# Fitting a minibinder to a CRISPR-associated protein

A protein surface that mixes oily side chains with charged ones poses a chemical problem. A partner must cover the nonpolar patches while compensating any polar group that it strips of water. The site studied here, on a CRISPR-associated protein from Bacteroidota, was such a surface, with methionines and aromatic rings lying among acids and bases. All structures and binding effects described here came from computation, not measurement.

The target sequence, possibly a single domain of the protein: MLLNLSNHPSSSWPESQVKAATHQYQTVDDLPFPQINPEWDDDQIEQLAEEYEIKIRKINPQAVHLMGEMTFTFKLVNRLKSIGIPCIASTTERIATEDSNGNKTSVFQFVRFRTY

The starting binder, 68 residues long: MSRRDRLTPDQQELLENFRQFAREQWDYARAGDTGPGDADPSDFPGYDITDDASFDEMFARFERQLRA

Modelled complex:
Amino acid sequence: MLLNLSNHPSSSWPESQVKAATHQYQTVDDLPFPQINPEWDDDQIEQLAEEYEIKIRKINPQAVHLMGEMTFTFKLVNRLKSIGIPCIASTTERIATEDSNGNKTSVFQFVRFRTY
Amino acid sequence: MSRRDRLTPDQQELLENFRQFAREQWDYARAGDTGPGDADPSDFPGYDITDDASFDEMFARFERQLRA
């Protein structure tokens, strides 16, 4: 089971991303990314990362898909790797397109998972 | 002896991989384009998304946290 800790629930993932996840991890469960108060200092962010490490250890996933606020993300990835839980992120490719009016637009296509 | 000399190979790999990820998300947030992570300036609190030196400052703090 892949644990998705991001603001994008797995139900909103493109089919290619869901297929990549289920091919490697069988299932995907969601854990909402916490709101990080911008007034918090480093110790408060560390305390939250400890709380999430404890939660995730009990869940015991094969890996954690983790994307969001960088200060929390870094602390949690460091903690999870130190207890042997792999962490991954999604990569995308920007595809420039043109609509029927000649306007340039960008579409992001899922490419792969990348390990932290 | 500095704490920096005690980084493990796994910690060094983490810094390299996270720097690549953080740079990609930083560039998406700066451009106003969102990828699958919905990169936004609020993902980098206390840093100036328009200033490359600010990215280096943020990443230097991540490195120091491994030594704390």
């Amino acid at each position: 089971m892949l644990l998705n800790l991001s603001n994008h629930p797995s139900s909103s993932w493109p089919e290619s991303q869901v297929k990549a996840a289920t091919h490697q991890y069988q299932t995907v469960d969601d854990l909402p990314f916490p709101q990080i108060n911008p007034e918090w200092d480093d110790d408060q962010i560390e305390q939250l990362a400890e709380e999430y490490e404890i939660k995730i250890r009990k869940i015991n996933p094969q890996a954690v898909h983790l994307m969001g606020e960088m200060t929390f993300t870094f602390k949690l990835v460091n903690r999870l790797k130190s207890i042997g839980i792999p962490c991954i992120a999604s990569t995308t490719e920007r595809i420039a397109t043109e609509d029927s009016n000649g306007n340039k637009t960008s579409v992001f296509q899922f490419v792969r998972f990348r390990t932290y | 002896m500095s704490r920096r000399d005690r980084l493990t190979p796994d910690q060094q790999e983490l810094l390299e991989n996270f720097r690549q990820f953080a740079r990609e998300q930083w560039d998406y947030a700066r451009a106003g384009d969102t990828g699958p992570g919905d990169a936004d300036p609020s993902d980098f609190p206390g840093y100036d998304i328009t200033d490359d030196a600010s990215f280096d400052e943020m990443f230097a703090r991540f490195e120091r946290q491994l030594r704390a």

The binder met the target through two helices and the loop between them. A script made each variant by swapping residues in the running best, against which the variant was then judged.

## 1. Binder positions 20, 22, 35 and 43

Together, p.Gln20Pro, p.Ala22Glu, p.Gly35Asp and p.Asp43Glu were predicted to destabilize the complex severely, so the starting design stayed. The variant could not be placed reliably on the target. In the first helix, Gln20 had rested against target Arg114, while the loop's Asp43 had made a backbone hydrogen bond with target Met70. Proline disrupts helical hydrogen bonding, making it a plausible culprit, though no swap was isolated.

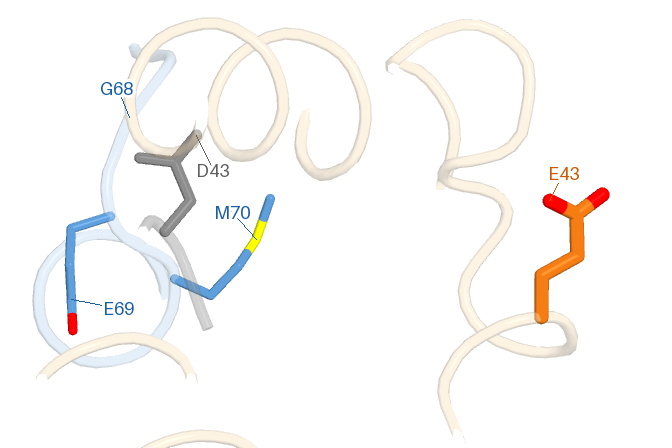
The p.Asp43Glu swap, laid onto the earlier design's pose near target Gly68, Glu69 and Met70, with the old side chain gray, the new one orange and target residues blue. These views use one predicted model apiece and draw its polar contacts as dashes; some don't hold up in repeat predictions, and the text doesn't count them.

## 2. Binder positions 28 and 65

The pair p.Tyr28Phe and p.Gln65Glu was predicted to stabilize the complex, and both swaps entered the running best. In the first helix, Phe28 gave up tyrosine's hydrogen bonds to target Thr92 but stayed against target Phe108. In the second, Glu65 traded a hydrogen bond to target Asp42 for a salt bridge with target Lys75 and contact with target Phe74. These gains may have outweighed repulsion from target Asp42 and Glu46, but neither swap was tested alone.

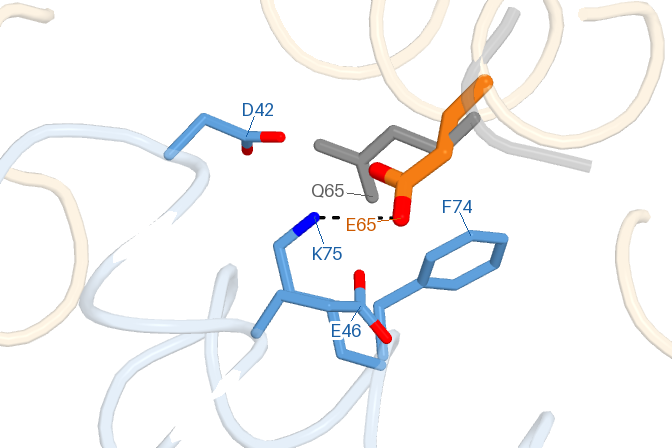
The p.Gln65Glu swap beside target Asp42, Glu46, Phe74 and Lys75.

## 3. Binder position 21

On its own, p.Phe21Tyr was predicted to stabilize the complex, and it was carried forward. This first-helix ring remained against target Met67, Met70, Ala89 and Tyr116, and gained a hydrogen bond to the backbone of target Gly68. Tyrosine probably suited the spot because it preserved the nonpolar fit while offering a hydroxyl to a nearby peptide group.

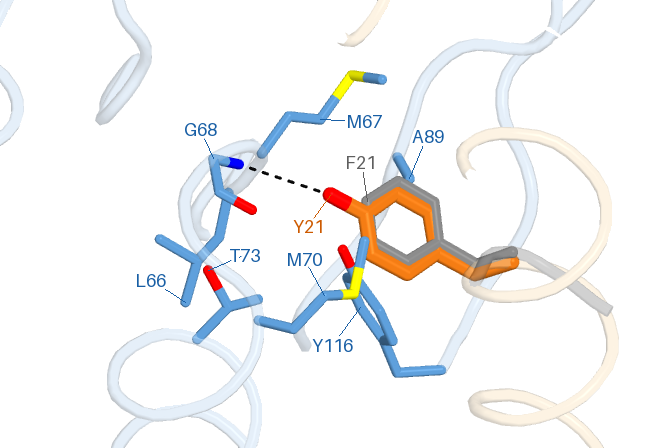
The p.Phe21Tyr swap among target Met67, Gly68, Met70, Ala89 and Tyr116.

## 4. Binder position 24

With p.Glu24Asp, the predicted stability of the complex was essentially unchanged, and the running best kept Glu24. Either acid reached from the first helix to form a salt bridge with target Arg114. A long, flexible arginine could presumably accommodate a partner shorter by one methylene.

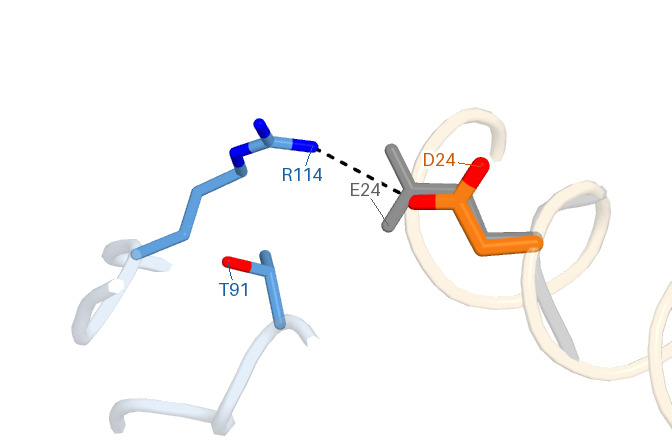
The p.Glu24Asp swap near target Thr91 and Arg114.

## 5. Binder positions 14, 21, 33 and 66

Combining p.Leu14Arg, p.Tyr21Phe, p.Asp33Glu and p.Leu66Tyr was predicted to destabilize the complex greatly, and all were discarded. No dependable arrangement emerged. Leu14, in the first helix, had covered target Phe74, Val77, Asn78 and Lys81, and Leu66 had met the same Phe74 from the second helix. Asp33 had paired with target Arg94. Since Phe21 had been tolerated earlier, a charged arginine on the oily patch near a lysine was a likelier, though unproven, cause.

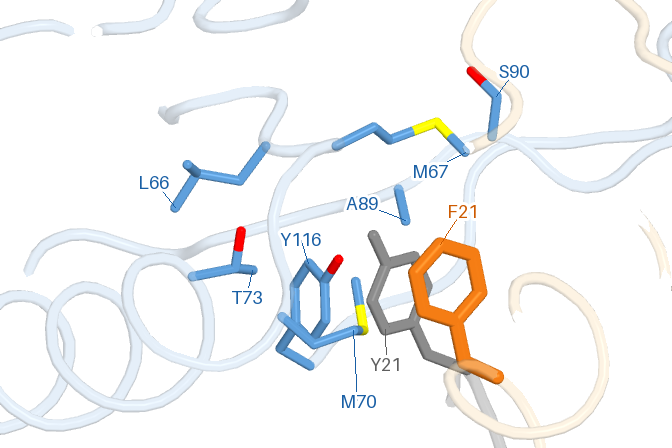
The p.Tyr21Phe swap with target Met67, Met70, Ala89 and Tyr116.

## 6. Binder position 21

The single swap p.Tyr21Met was predicted to destabilize the complex, so Tyr21 stayed. Methionine touched target Ala89, Arg114 and Tyr116, but lost target Met67, Met70 and the hydrogen bond to target Gly68. Binder Ala22 and Gln25 picked up contacts with those methionines, evidently without making up the loss. A slim, flexible chain seemed to fill this space less well than a ring.

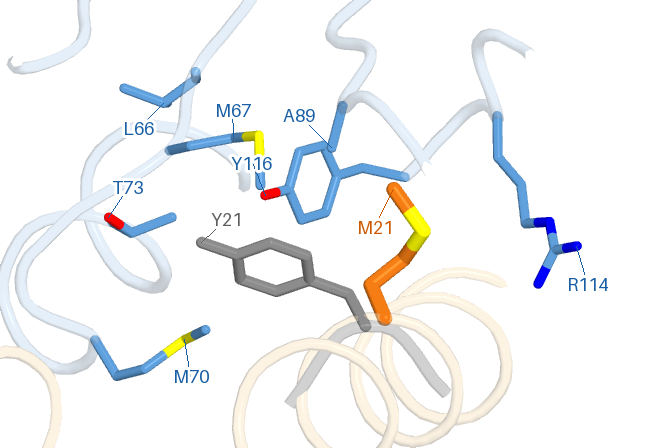
The p.Tyr21Met swap amid target Met67, Met70, Ala89, Arg114 and Tyr116.

## 7. Binder positions 14 and 65

For p.Leu14Ala with p.Glu65Asp, the prediction was a large destabilization, and neither was kept. Alanine reached only target Lys81, abandoning target Phe74, Val77 and Asn78. Asp65 preserved the salt bridge to target Lys75 but no longer touched Phe74, and binder Leu66 lost that ring too. Uncovering Phe74 from several sides offered a reasonable explanation, although the blame could not be divided.

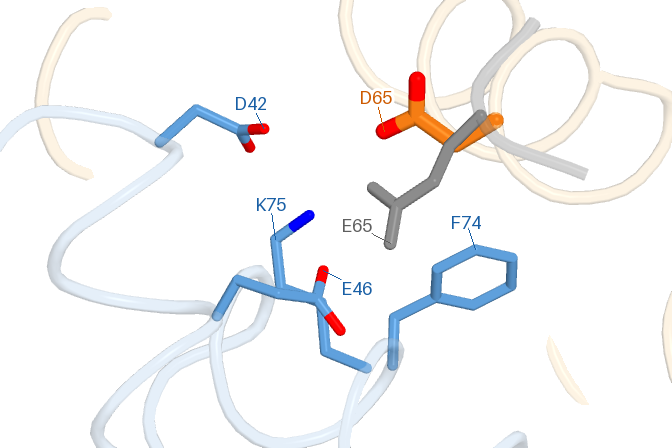
The p.Glu65Asp swap near target Asp42, Glu46, Phe74 and Lys75.

## 8. Binder positions 18 and 20

Introducing p.Phe18Arg and p.Gln20Trp was predicted to destabilize the complex sharply, leaving the running best unchanged. The binder's placement became uncertain. Phe18, in the first helix, had nestled among target Met70, Thr73, Phe74 and Tyr116, where an arginine would probably be costly to bury. Bulky tryptophan in place of Gln20, beside target Arg114, may also have contributed.

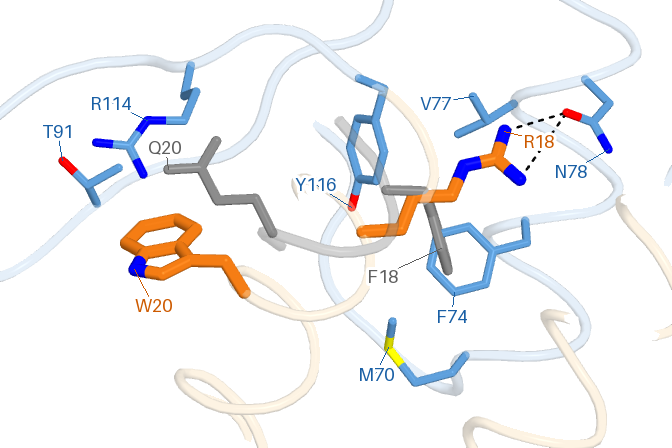
The p.Phe18Arg and p.Gln20Trp swaps with target Met70, Phe74, Arg114 and Tyr116.

## 9. Binder positions 18 and 37

A variant carrying p.Phe18Tyr and p.Gly37Asn was predicted to stabilize the complex and became the running best. Tyr18 retained phenylalanine's contacts and added hydrogen bonds to the backbone of target Met70 and Phe74. In the loop, Asn37 leaned on target Met67 and hydrogen-bonded to target Thr92, while the backbone bond to target His8 passed from binder position 37 to Pro36. Both swaps supplied satisfied polar groups, so either could have helped.

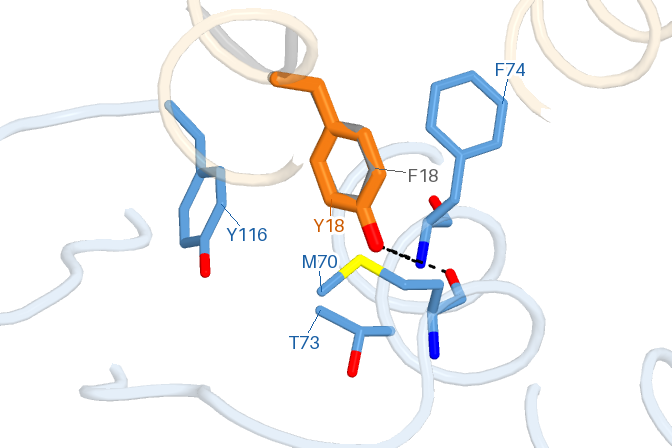
The p.Phe18Tyr swap among target Met70, Thr73, Phe74 and Tyr116.

## 10. Binder positions 33, 36, 38 and 56

As a set, p.Asp33Ala, p.Pro36Ile, p.Asp38Val and p.Asp56Glu were predicted to stabilize the complex, and all were adopted. In the loop, Ala33 surrendered a salt bridge to target Arg94 but still touched target Phe108. Ile36 left target Thr92 and Phe108 to lie against target His8, Ser12 and Trp13. Val38 lost aspartate's hydrogen bond to His8 and only grazed Thr92 and Phe108. Glu56, in the second helix, made no lasting contact.

Binder Asn37 now hydrogen-bonded to target Gln17, while Tyr21 lost its bond to target Gly68. A less acidic loop may have been cheaper to dehydrate, but the contacts did not settle the cause.

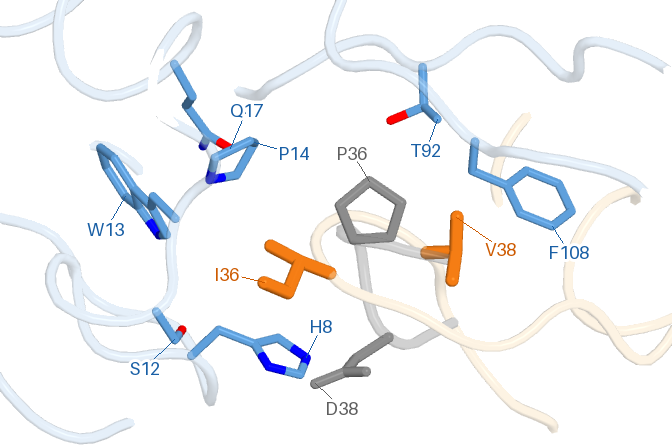
The p.Pro36Ile and p.Asp38Val swaps near target His8, Ser12, Trp13, Thr92 and Phe108.

## 11. Binder positions 24 and 28

Pairing p.Glu24Asp with p.Phe28Pro was predicted to destabilize the complex heavily, and the variant was dropped. It had no credible docked structure. Because Asp24 alone had been neutral in an earlier background, suspicion fell on proline, which removed the ring lying against target Thr92 and Phe108 and could have distorted the first helix.

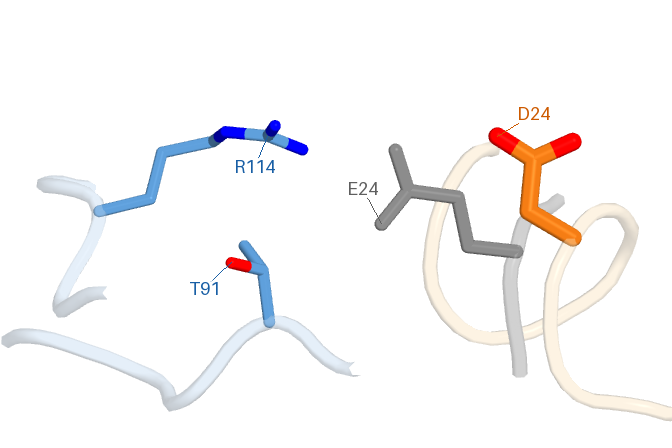
The p.Glu24Asp swap, laid onto the earlier design's pose beside target Thr91 and Arg114.

## 12. Binder positions 21 and 65

Strong destabilization was predicted for p.Tyr21Trp with p.Glu65Asp, so the running best stood. The binder's position could not be established. Tryptophan may have been too large for the space among target Met67, Met70, Ala89 and Tyr116. However, Asp65, a shorter partner for target Lys75, had also appeared in the destabilizing variant 7 and remained a suspect.

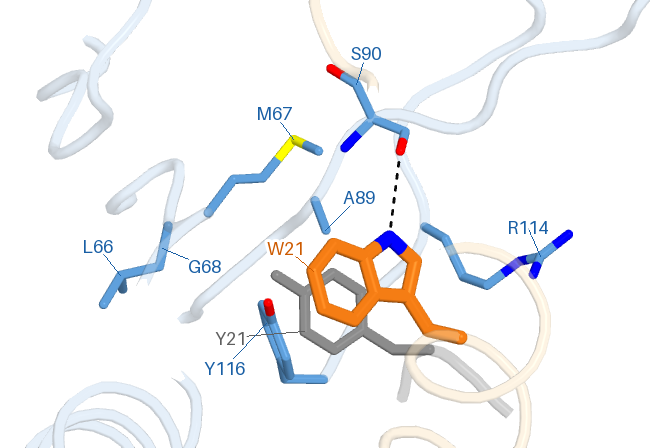
The p.Tyr21Trp swap with target Met67, Gly68, Ala89 and Tyr116.

## 13. Binder positions 45 and 62

The swaps p.Pro45Arg and p.Phe62Met were predicted to destabilize the complex and were not retained. In the loop, Arg45 kept proline's contact with target Glu69, added a salt bridge to it and touched target Ile36. In the second helix, Met62 held target Met70 and Phe74 but lost target Thr71. The new ion pair perhaps could not repay the loss of a rigid proline, an aromatic ring, or both.

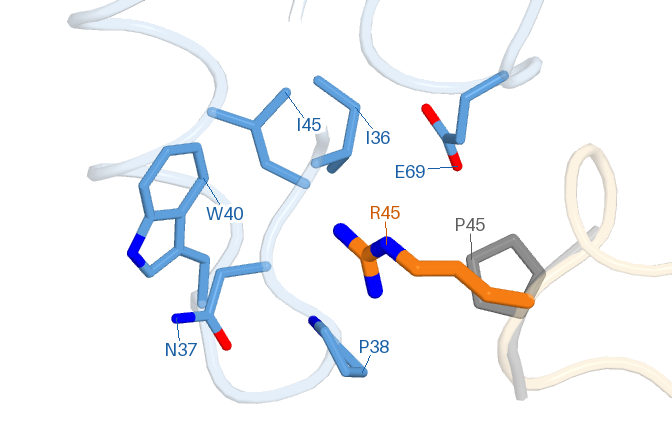
The p.Pro45Arg swap near target Ile36, Pro38 and Glu69.

## 14. Binder positions 36 and 59

Together, p.Ile36Pro and p.Phe59Met were predicted to stabilize the complex, and both joined the running best. The restored Pro36 touched target His8 but not Ser12 or Trp13, and binder Val38 settled against target Thr92. Neither residue at position 59, in the second helix, steadily contacted the target. The contacts did not explain the gain, which may have arisen within the binder itself.

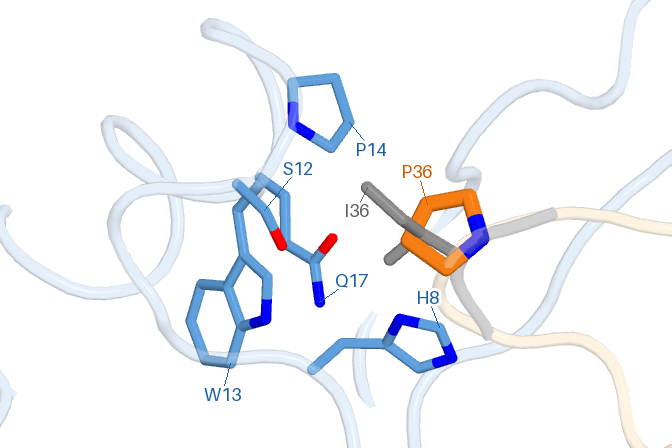
The p.Ile36Pro swap beside target His8, Ser12 and Trp13.

## 15. Binder positions 20 and 36

Making p.Gln20Arg and p.Pro36Ile was predicted to leave stability about the same, so neither was adopted. Arg20 still lay against target Arg114, now with like charges close together. Ile36 regained target Ser12 and Trp13, while binder Val38 lost target Thr92. The effects may have cancelled, or both positions may have been fairly tolerant.

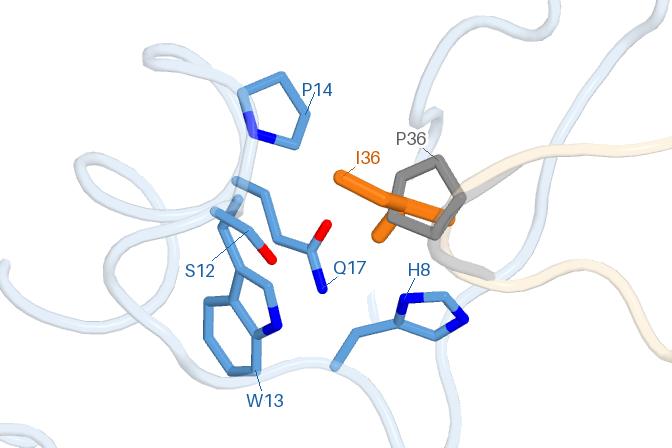
The p.Pro36Ile swap with target His8, Ser12 and Trp13.

## 16. Binder positions 20 and 37

The combination of p.Gln20Trp and p.Asn37Asp was predicted to destabilize the complex and was set aside. Trp20 kept the contact with target Arg114. Asp37 stayed against target Met67 and Ser90, but its hydrogen bond moved from target Gln17 to His8. Binder Phe28 and Val38 both lost target Thr92. A charge in this partly nonpolar spot may have unsettled the loop, though tryptophan could not be cleared.

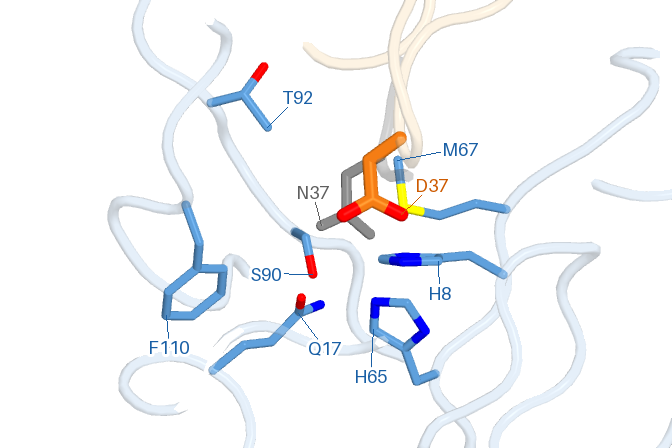
The p.Asn37Asp swap among target His8, Gln17, Met67, Ser90 and Thr92.

## 17. Binder positions 14, 15, 33 and 66

Jointly, p.Leu14Ser, p.Leu15Gln, p.Ala33Arg and p.Leu66Glu were predicted to destabilize the complex drastically, and none was kept. No trustworthy binding arrangement was found. Leu14 and Leu66 had flanked target Phe74, with Leu15 just brushing it, and Ala33 had touched target Phe108. Polar replacements probably deprived these rings of nonpolar cover and may also have weakened the binder's fold.

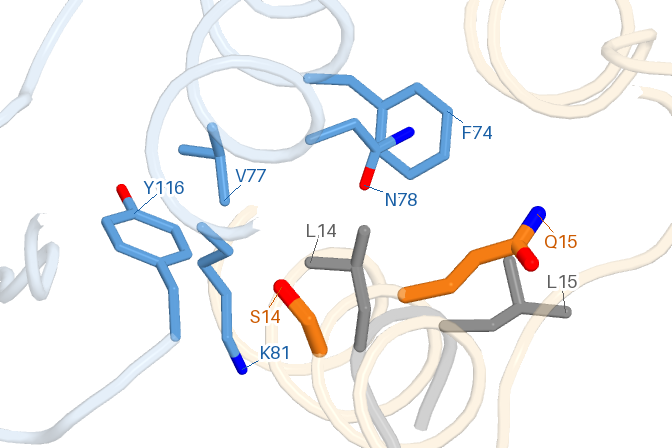
The p.Leu14Ser and p.Leu15Gln swaps near target Phe74, Val77, Asn78 and Lys81.

## The resulting design

Variant 14 was the overall best, with a confidently modelled interface and a complex predicted to be far more stable than the starting one. It carried p.Phe18Tyr, p.Phe21Tyr, p.Tyr28Phe, p.Asp33Ala, p.Gly37Asn, p.Asp38Val, p.Asp56Glu, p.Phe59Met and p.Gln65Glu.

Its sequence: MSRRDRLTPDQQELLENYRQYAREQWDFARAGATGPNVADPSDFPGYDITDDASFEEMMARFERELRA

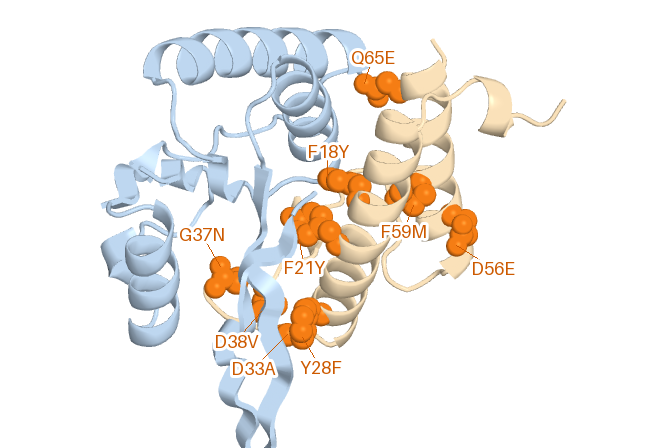
The whole final complex, with the target pale blue, the binder pale orange and side chains that differ from the start as orange spheres.

## What the predictions favored

The predictions favored nonpolar cover over target Met70, Phe74 and Tyr116, supplied chiefly by binder rings at 18, 21 and 62 and leucines at 14 and 66. The clearest evidence concerned position 21, where tyrosine outperformed phenylalanine and methionine in single swaps, although its hydrogen bond did not persist. Support for Tyr18, for Phe28 against target Phe108 and for a neutral Asn37 came from combined swaps.

Around this core, the favored designs placed an acid of either length at binder position 24 for target Arg114, glutamate at 65 for target Lys75, and small nonpolar residues at loop positions 33 and 38. The changes to avoid, all inferred from combined swaps, were proline in the first helix, arginine at 18, tryptophan at 21, aspartate at 65, and small or polar replacements for the leucines around target Phe74.